# Fitting a minibinder to a gamma carbonic anhydrase family protein

An exposed loop poses a chemical problem: its backbone already hydrogen-bonds with water, so a binder must replace those bonds while accommodating the neighbouring charged and nonpolar side chains. The site here, on a gamma carbonic anhydrase family protein from Thermoproteaceae, consists mostly of loops, together with the end of a helix.

Target sequence: MPVLRYRDKYPRIGRNVLIPSTAYVIGDVEIGNDVSLWPFVVVRGDEDKIIIGDNTNIQDLTVVHTDKGIVTQIGNGVTIGHRALIHGAKIGNNVLIGMGAILLNNSVIGDYSIIGAGAVVTEGSVIPPYSIAVGVPAKVIKTVDEETKARIINNYKAYLELAKEYMGVL

Starting minibinder, 65 residues: GHPFGIAQTLDDVSAKEVRKEARDIIKKYKLKGADFEYEPIDDGDDDDEDDDEKKRSFVLQIMFN

Structure prediction before any mutation:
Amino acid sequence: MPVLRYRDKYPRIGRNVLIPSTAYVIGDVEIGNDVSLWPFVVVRGDEDKIIIGDNTNIQDLTVVHTDKGIVTQIGNGVTIGHRALIHGAKIGNNVLIGMGAILLNNSVIGDYSIIGAGAVVTEGSVIPPYSIAVGVPAKVIKTVDEETKARIINNYKAYLELAKEYMGVL
Amino acid sequence: GHPFGIAQTLDDVSAKEVRKEARDIIKKYKLKGADFEYEPIDDGDDDDEDDDEKKRSFVLQIMFN
């Protein structure tokens, strides 16, 4: 079963959460409504709490973890691309995390921001809202305009529809 | 066929109500051949001899086929 207890902590999961048989959600994890997890995703809340907001999609091979004393928090309407590593980060709402990105302890990603594919957001780094950050270490290279904001929103909405298809609703 | 499923926490429900909810979800989404599992999450050491009408919290997992 993909949802597992760790000690006295069992994941708390909202409605319409798509979960593959090859994913794992372990321990002190809170998942909102209309979240989709994709194959080989690991969300492991065995050091501290992990929180995932509504309408968020976490794509294939992504790992979400943390360390003691640090809550990993992922907001609403977030898209986390394939094979990302989210470790001890706070991600706002309506954020796009590019595939292969790495977010380290105490990093903060502001609302409506994009982290480029393969970027490394180093420990304690703060990416402001409406920012596009790329590279190793990640640096802000431009702001998110209205067209880009709409594309961020449309991305998670597309995954909401794709998840419904996998659930047989559509 | 598919390697996907649905997971959901249900609060303040009996085991009987969890089974009904699972069947309702399977019917609503027309999930042919789906299986489901559930277990209590408010006390991991409870015996399965508990009252089928006792209200508690469960995790429900519906696995597609």

All structures are computed, and changes in binding reflect a model's assessment of each interface rather than measurements. Each design is built from and compared with the best so far, called the working design. Target residues are labelled as such; all others belong to the binder.

## 1. Thr9→Tyr and Gln61→Ile

Consider Thr9→Tyr with Gln61→Ile. Relative to the starting design, predicted affinity is greatly lowered. Thr9, on the first strand, lies against target Arg12 and Ile13 and hydrogen-bonds to the latter's backbone. Gln61, on the third strand, bonds to the backbone of target Val3. Tyrosine moves the hydroxyl far outward and isoleucine has no polar group, so either could break a bond, but the model cannot place this binder reliably.

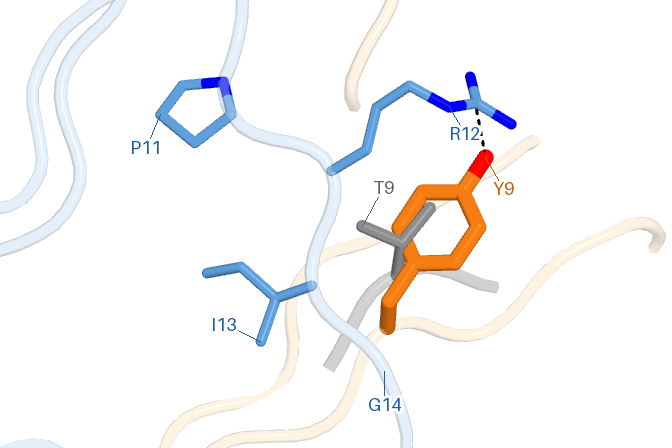
Thr9→Tyr beside target Pro11 to Gly14, with the old side chain gray, the new one orange and target residues blue. These views use one predicted model apiece and draw its polar contacts as dashes; the text counts only contacts that most of the models share.

## 2. Ile6→Ala

The complex bearing Ile6→Ala is predicted to be looser than that of the working design. Ile6, on the first strand, rests against Met167 in the target's helix. No dependable arrangement emerges for the variant, but alanine is probably too short to preserve this nonpolar contact.

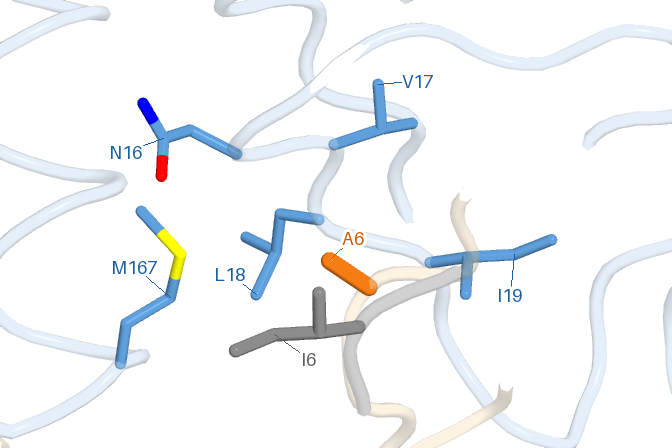
Ile6→Ala, overlaid on the earlier pose, near target Leu18 and Met167.

## 3. Thr9→Asp and Ile41→His

If Thr9→Asp and Ile41→His are engineered into the binder, the target is expected to find it a much looser partner. Aspartate puts a charge where threonine bonds to the target backbone, while histidine makes the loop contact with target Tyr10 more polar. The new geometry is uncertain, and the two effects cannot be separated.

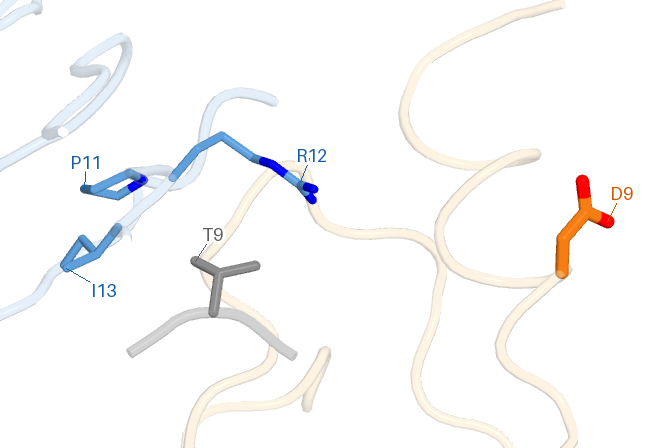
Thr9→Asp, overlaid on the earlier pose, with target Pro11, Arg12 and Ile13.

## 4. Asp11→Gln and Tyr29→Met

Under Asp11→Gln and Tyr29→Met, predicted binding is far worse. Asp11 forms a salt bridge with target Arg12, and Tyr29, on the binder's helix, hydrogen-bonds to target Asn16 and touches target Val169. The edits remove a charge and a hydroxyl. Either loss could matter, though the variant's contacts are unresolved.

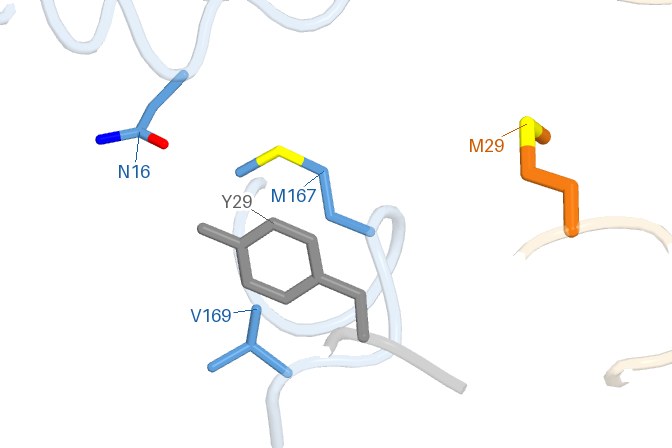
Tyr29→Met, overlaid on the earlier pose, with target Asn16, Met167 and Val169.

## 5. Pro3→Phe and Ser57→Glu

Consider Pro3→Phe with Ser57→Glu. Computed affinity is neither appreciably raised nor lowered. Phe3 retains proline's backbone bonding to target Ser21 and adds contact with target Pro39. On the third strand, Glu57 forms a salt bridge with target Arg12, which serine only grazes, and Glu21 pairs with target Arg15. However, Asp11 loses its bridge and Met63 leaves target Ser21, so gains and losses may cancel. Neither edit is kept.

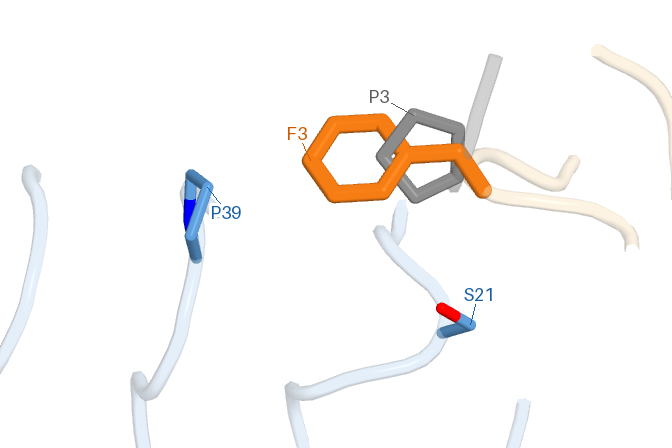
Pro3→Phe with target Ser21 and Pro39.

## 6. Ile41→Arg

With Ile41→Arg, the modelled complex is looser. This loop residue trades packing against target Tyr10 for hydrogen bonds to the backbone of target Tyr10 and Pro11. It also lies against target Arg12, bringing positive charges together. Repulsion and lost packing plausibly outweigh the new bonds.

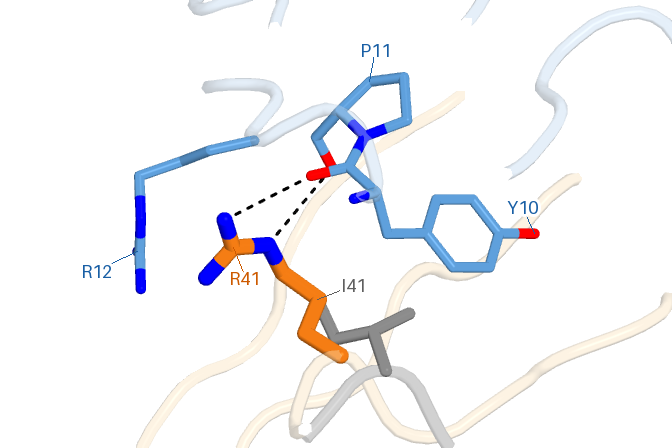
Ile41→Arg with target Tyr10, Pro11 and Arg12.

## 7. Ala7→Ser and Asp11→Glu

If Ala7→Ser and Asp11→Glu are introduced, the binder is predicted to be a looser partner. Ala7 pairs with the backbone of target Val17 and touches target Ile13, a nonpolar neighbour that may suit a hydroxyl poorly. Glutamate keeps the charge of Asp11, but its length could disturb the bridge to target Arg12. Without a trustworthy structure, both explanations remain tentative.

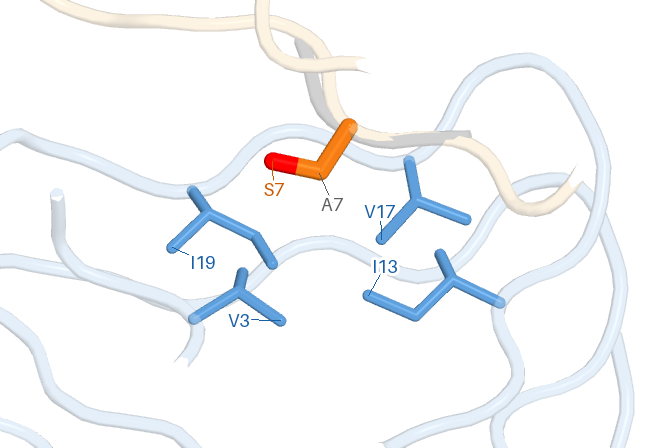
Ala7→Ser among target Val3, Ile13, Val17 and Ile19.

## 8. Phe4→Trp

Under Phe4→Trp, predicted binding is better. From the first strand, both rings contact target Leu18, Pro20, Trp38, Pro39 and Tyr166. Since the partners are unchanged, the larger indole probably covers this hydrophobic patch more fully. Met63 also gains contact with target Met1. This variant replaces the start as the working design.

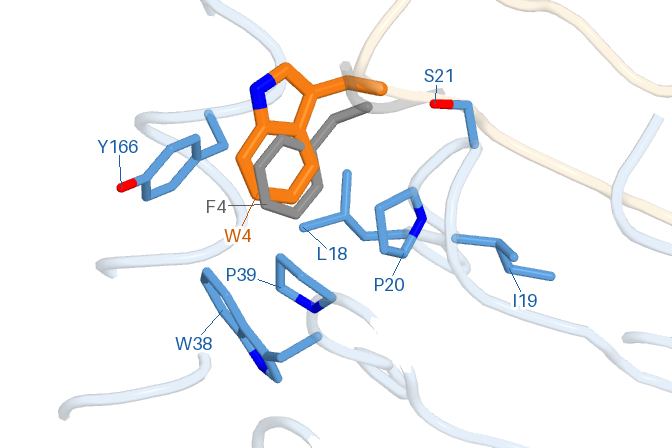
Phe4→Trp with target Leu18, Pro20, Trp38, Pro39 and Tyr166.

## 9. Gly5→Met and Glu39→Asp

Consider Gly5→Met with Glu39→Asp. Relative to the working design, predicted affinity is lowered. Met5 keeps the backbone bond to target Ile19 and adds packing there and against target Pro2. On the second strand, Glu39 bridges to target Arg5 and touches target Tyr10, whereas the shorter aspartate holds no lasting contact. That loss may contribute, but a cost from replacing glycine cannot be excluded.

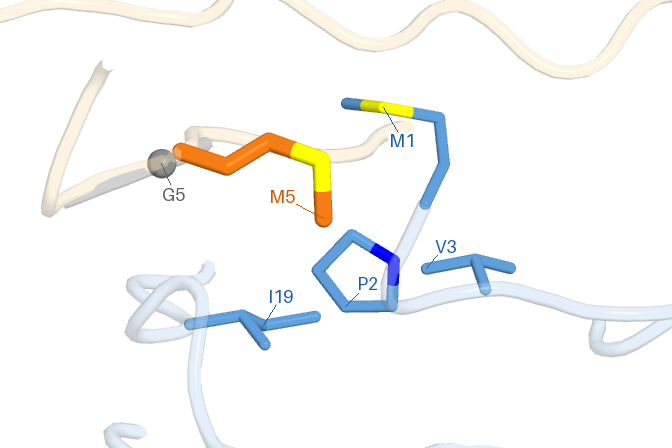
Gly5→Met with target Met1, Pro2, Val3 and Ile19.

## 10. Trp4→Leu

The complex bearing Trp4→Leu is predicted to be far looser, and the binder's placement becomes uncertain. Leucine is hydrophobic but lacks the broad face that tryptophan presents to target Trp38 and its neighbours. The order of tryptophan, phenylalanine, then leucine suggests that this patch rewards a large aromatic surface.

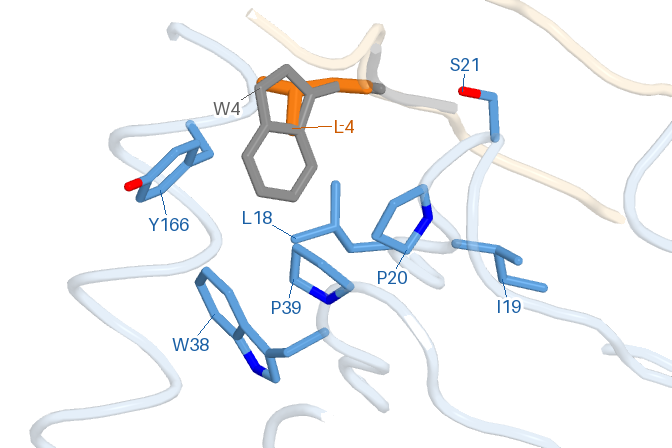
Trp4→Leu with target Leu18, Pro20, Trp38, Pro39 and Tyr166.

## 11. Glu39→Phe and Gln61→Ile

If Glu39→Phe and Gln61→Ile are built in, the target is expected to find the binder an essentially unchanged partner. Phe39 still touches target Tyr10, and Ile61 target Met1 and Val3, although the salt bridge to target Arg5 and the hydrogen bond to target Val3 disappear. Packing may compensate, including a new contact between Leu31 and target Met167. Neither edit is kept, but tolerance of Ile61 here points toward Tyr9 as the likelier problem in design 1.

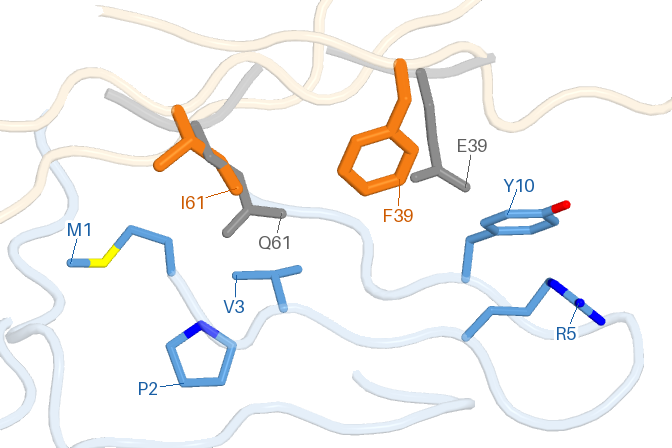
Gln61→Ile and Glu39→Phe with target Met1, Val3, Arg5 and Tyr10.

## 12. Ile6→Val and Thr9→Asn

Under Ile6→Val and Thr9→Asn, modelled binding is worse. Val6 keeps contact with target Met167 and adds target Val17 and Leu18. Asn9 gains hydrogen bonds to target Pro11 and Arg12 but no longer packs against target Ile13. Elsewhere, Gln8, Glu39 and Met63 lose packing. These mixed changes do not clearly explain the result: added hydrogen bonds need not improve an interface.

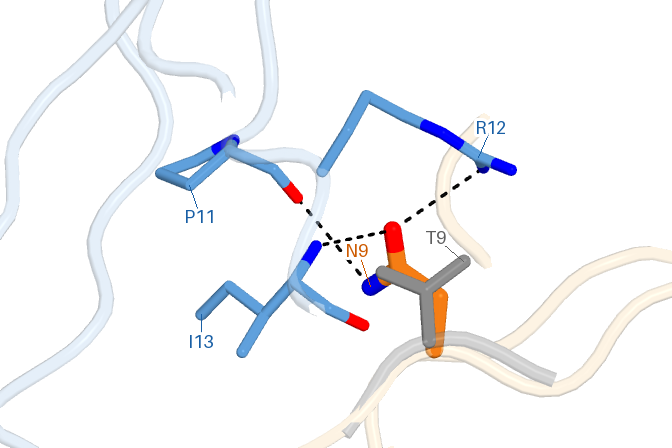
Thr9→Asn with target Pro11, Arg12 and Ile13.

## 13. Thr9→Phe

Consider Thr9→Phe alone. Predicted affinity is sharply lowered, and the model settles on no reliable complex. Phenylalanine removes the hydroxyl that bonds to the backbone of target Ile13 and adds bulk where the chains run close together. A need for threonine's compact shape and well-placed hydroxyl would also fit the designs containing tyrosine, aspartate and asparagine here.

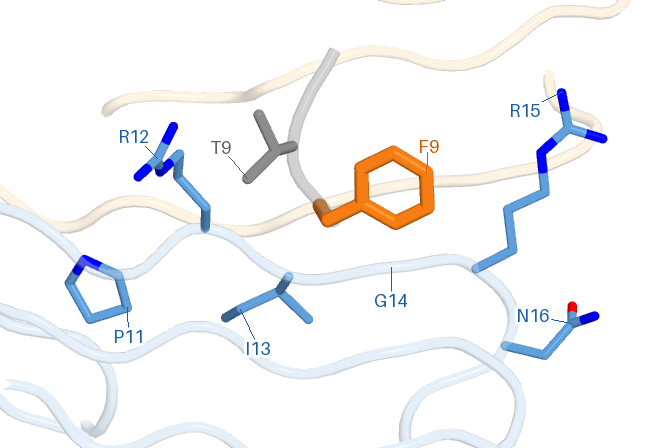
Thr9→Phe beside target Pro11 to Asn16.

## 14. Gln8→Met and Ile41→Thr

The complex bearing Gln8→Met and Ile41→Thr is predicted to be tighter. Gln8 lies against target Arg15, whereas Met8 only brushes target Ile13 and Gly14. Ile41 touches target Tyr10 and Arg12 in the working design, and Thr41 keeps just the tyrosine. These local contacts do not explain the gain, although Gln61 now reaches target Pro2 and Phe64 reaches target Tyr166. Both edits are carried forward, their separate contributions unknown.

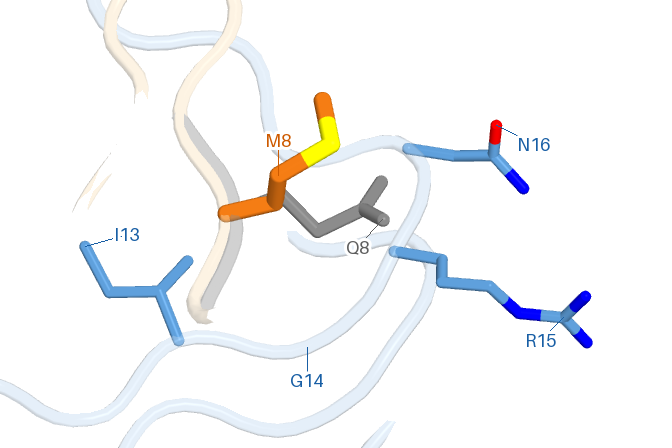
Gln8→Met beside target Ile13, Gly14, Arg15 and Asn16.

## 15. Tyr29→Arg and Phe64→Tyr

If Tyr29→Arg and Phe64→Tyr are engineered in, the binder is predicted to be a tighter partner. At this stage Tyr29 touches only target Val169. Arg29 keeps that contact, adds target Gly168, and hydrogen-bonds to target Asn16 and the backbone of target Met167. On the third strand, Tyr64 gives up phenylalanine's contact with target Met167 but stays against target Tyr166 and bonds to its backbone.

Helix ends often expose unpaired carbonyls, which may explain why these donors suit the site. The edits enter the working design as a pair.

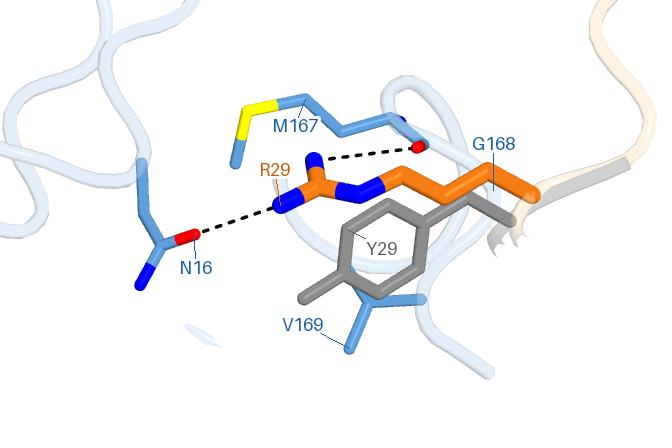
Tyr29→Arg with target Asn16, Met167, Gly168 and Val169.

## 16. Ala7→Ile and Thr9→Asp

Under Ala7→Ile and Thr9→Asp, computed binding is far worse, with no dependable geometry. Isoleucine may crowd the space where Ala7 meets target Ile19. Charged aspartate cannot donate threonine's side-chain hydrogen bond to target Ile13. The result echoes design 3, although neither design isolates Asp9.

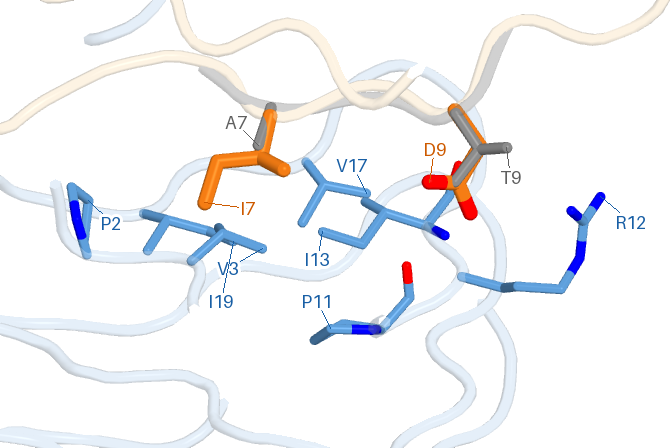
Ala7→Ile and Thr9→Asp, overlaid on the earlier pose, near target Arg12, Ile13, Val17 and Ile19.

## 17. Pro3→Gln and Tyr64→Leu

Consider Pro3→Gln with Tyr64→Leu. Predicted affinity is greatly lowered. Gln3 preserves backbone bonding to target Ser21, although His2 loses its bond there. Leu64 touches target Met167 instead of packing and bonding with target Tyr166, and Arg29 loses its hold on target Met167 and Gly168. Disruption around the helix end is a plausible cause, despite new packing elsewhere, but Gln3 may share the responsibility.

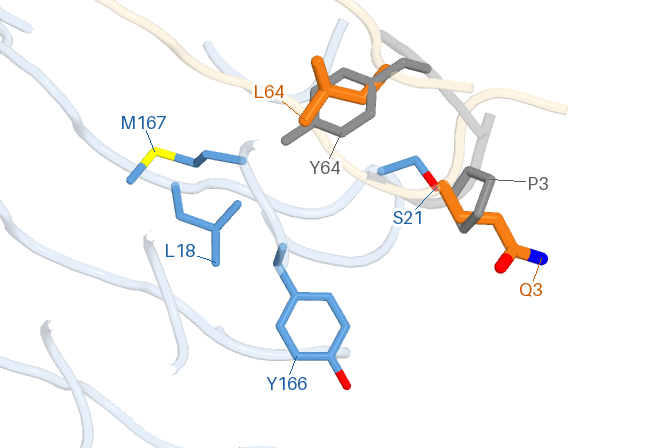
Pro3→Gln and Tyr64→Leu with target Leu18, Ser21, Tyr166 and Met167.

## What the target wants from a binder

Design 15 is the best overall, with far better predicted binding than the start. It carries Phe4→Trp, Gln8→Met, Tyr29→Arg, Ile41→Thr and Phe64→Tyr.

Final sequence: GHPWGIAMTLDDVSAKEVRKEARDIIKKRKLKGADFEYEPTDDGDDDDEDDDEKKRSFVLQIMYN

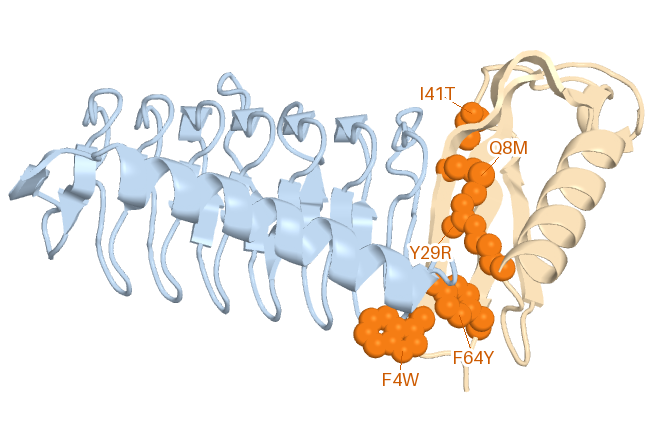
The final complex, with the target pale blue, the binder pale orange and side chains that differ from the start as orange spheres.

The predictions favor a first strand whose backbone pairs with target Ile19, Val17 and Ile13 through Gly5, Ala7 and Thr9. Single edits give the clearest guidance on its side chains: a large aromatic at position 4, preferably tryptophan; isoleucine over alanine at 6; and threonine over a bulky ring at 9.

Paired edits support the hydrogen-bond donors Arg29 and Tyr64 at the target's helix end, and Met8 together with Thr41. Positions 39 and 61 appear to tolerate nonpolar replacements that preserve packing. Asp11, opposite target Arg12, and Ala7 are reasonable to retain, though neither is tested alone.

The predictions disfavor shrinking the hydrophobic side chains at positions 4 and 6, replacing Thr9, and placing arginine at 41 beside target Arg12.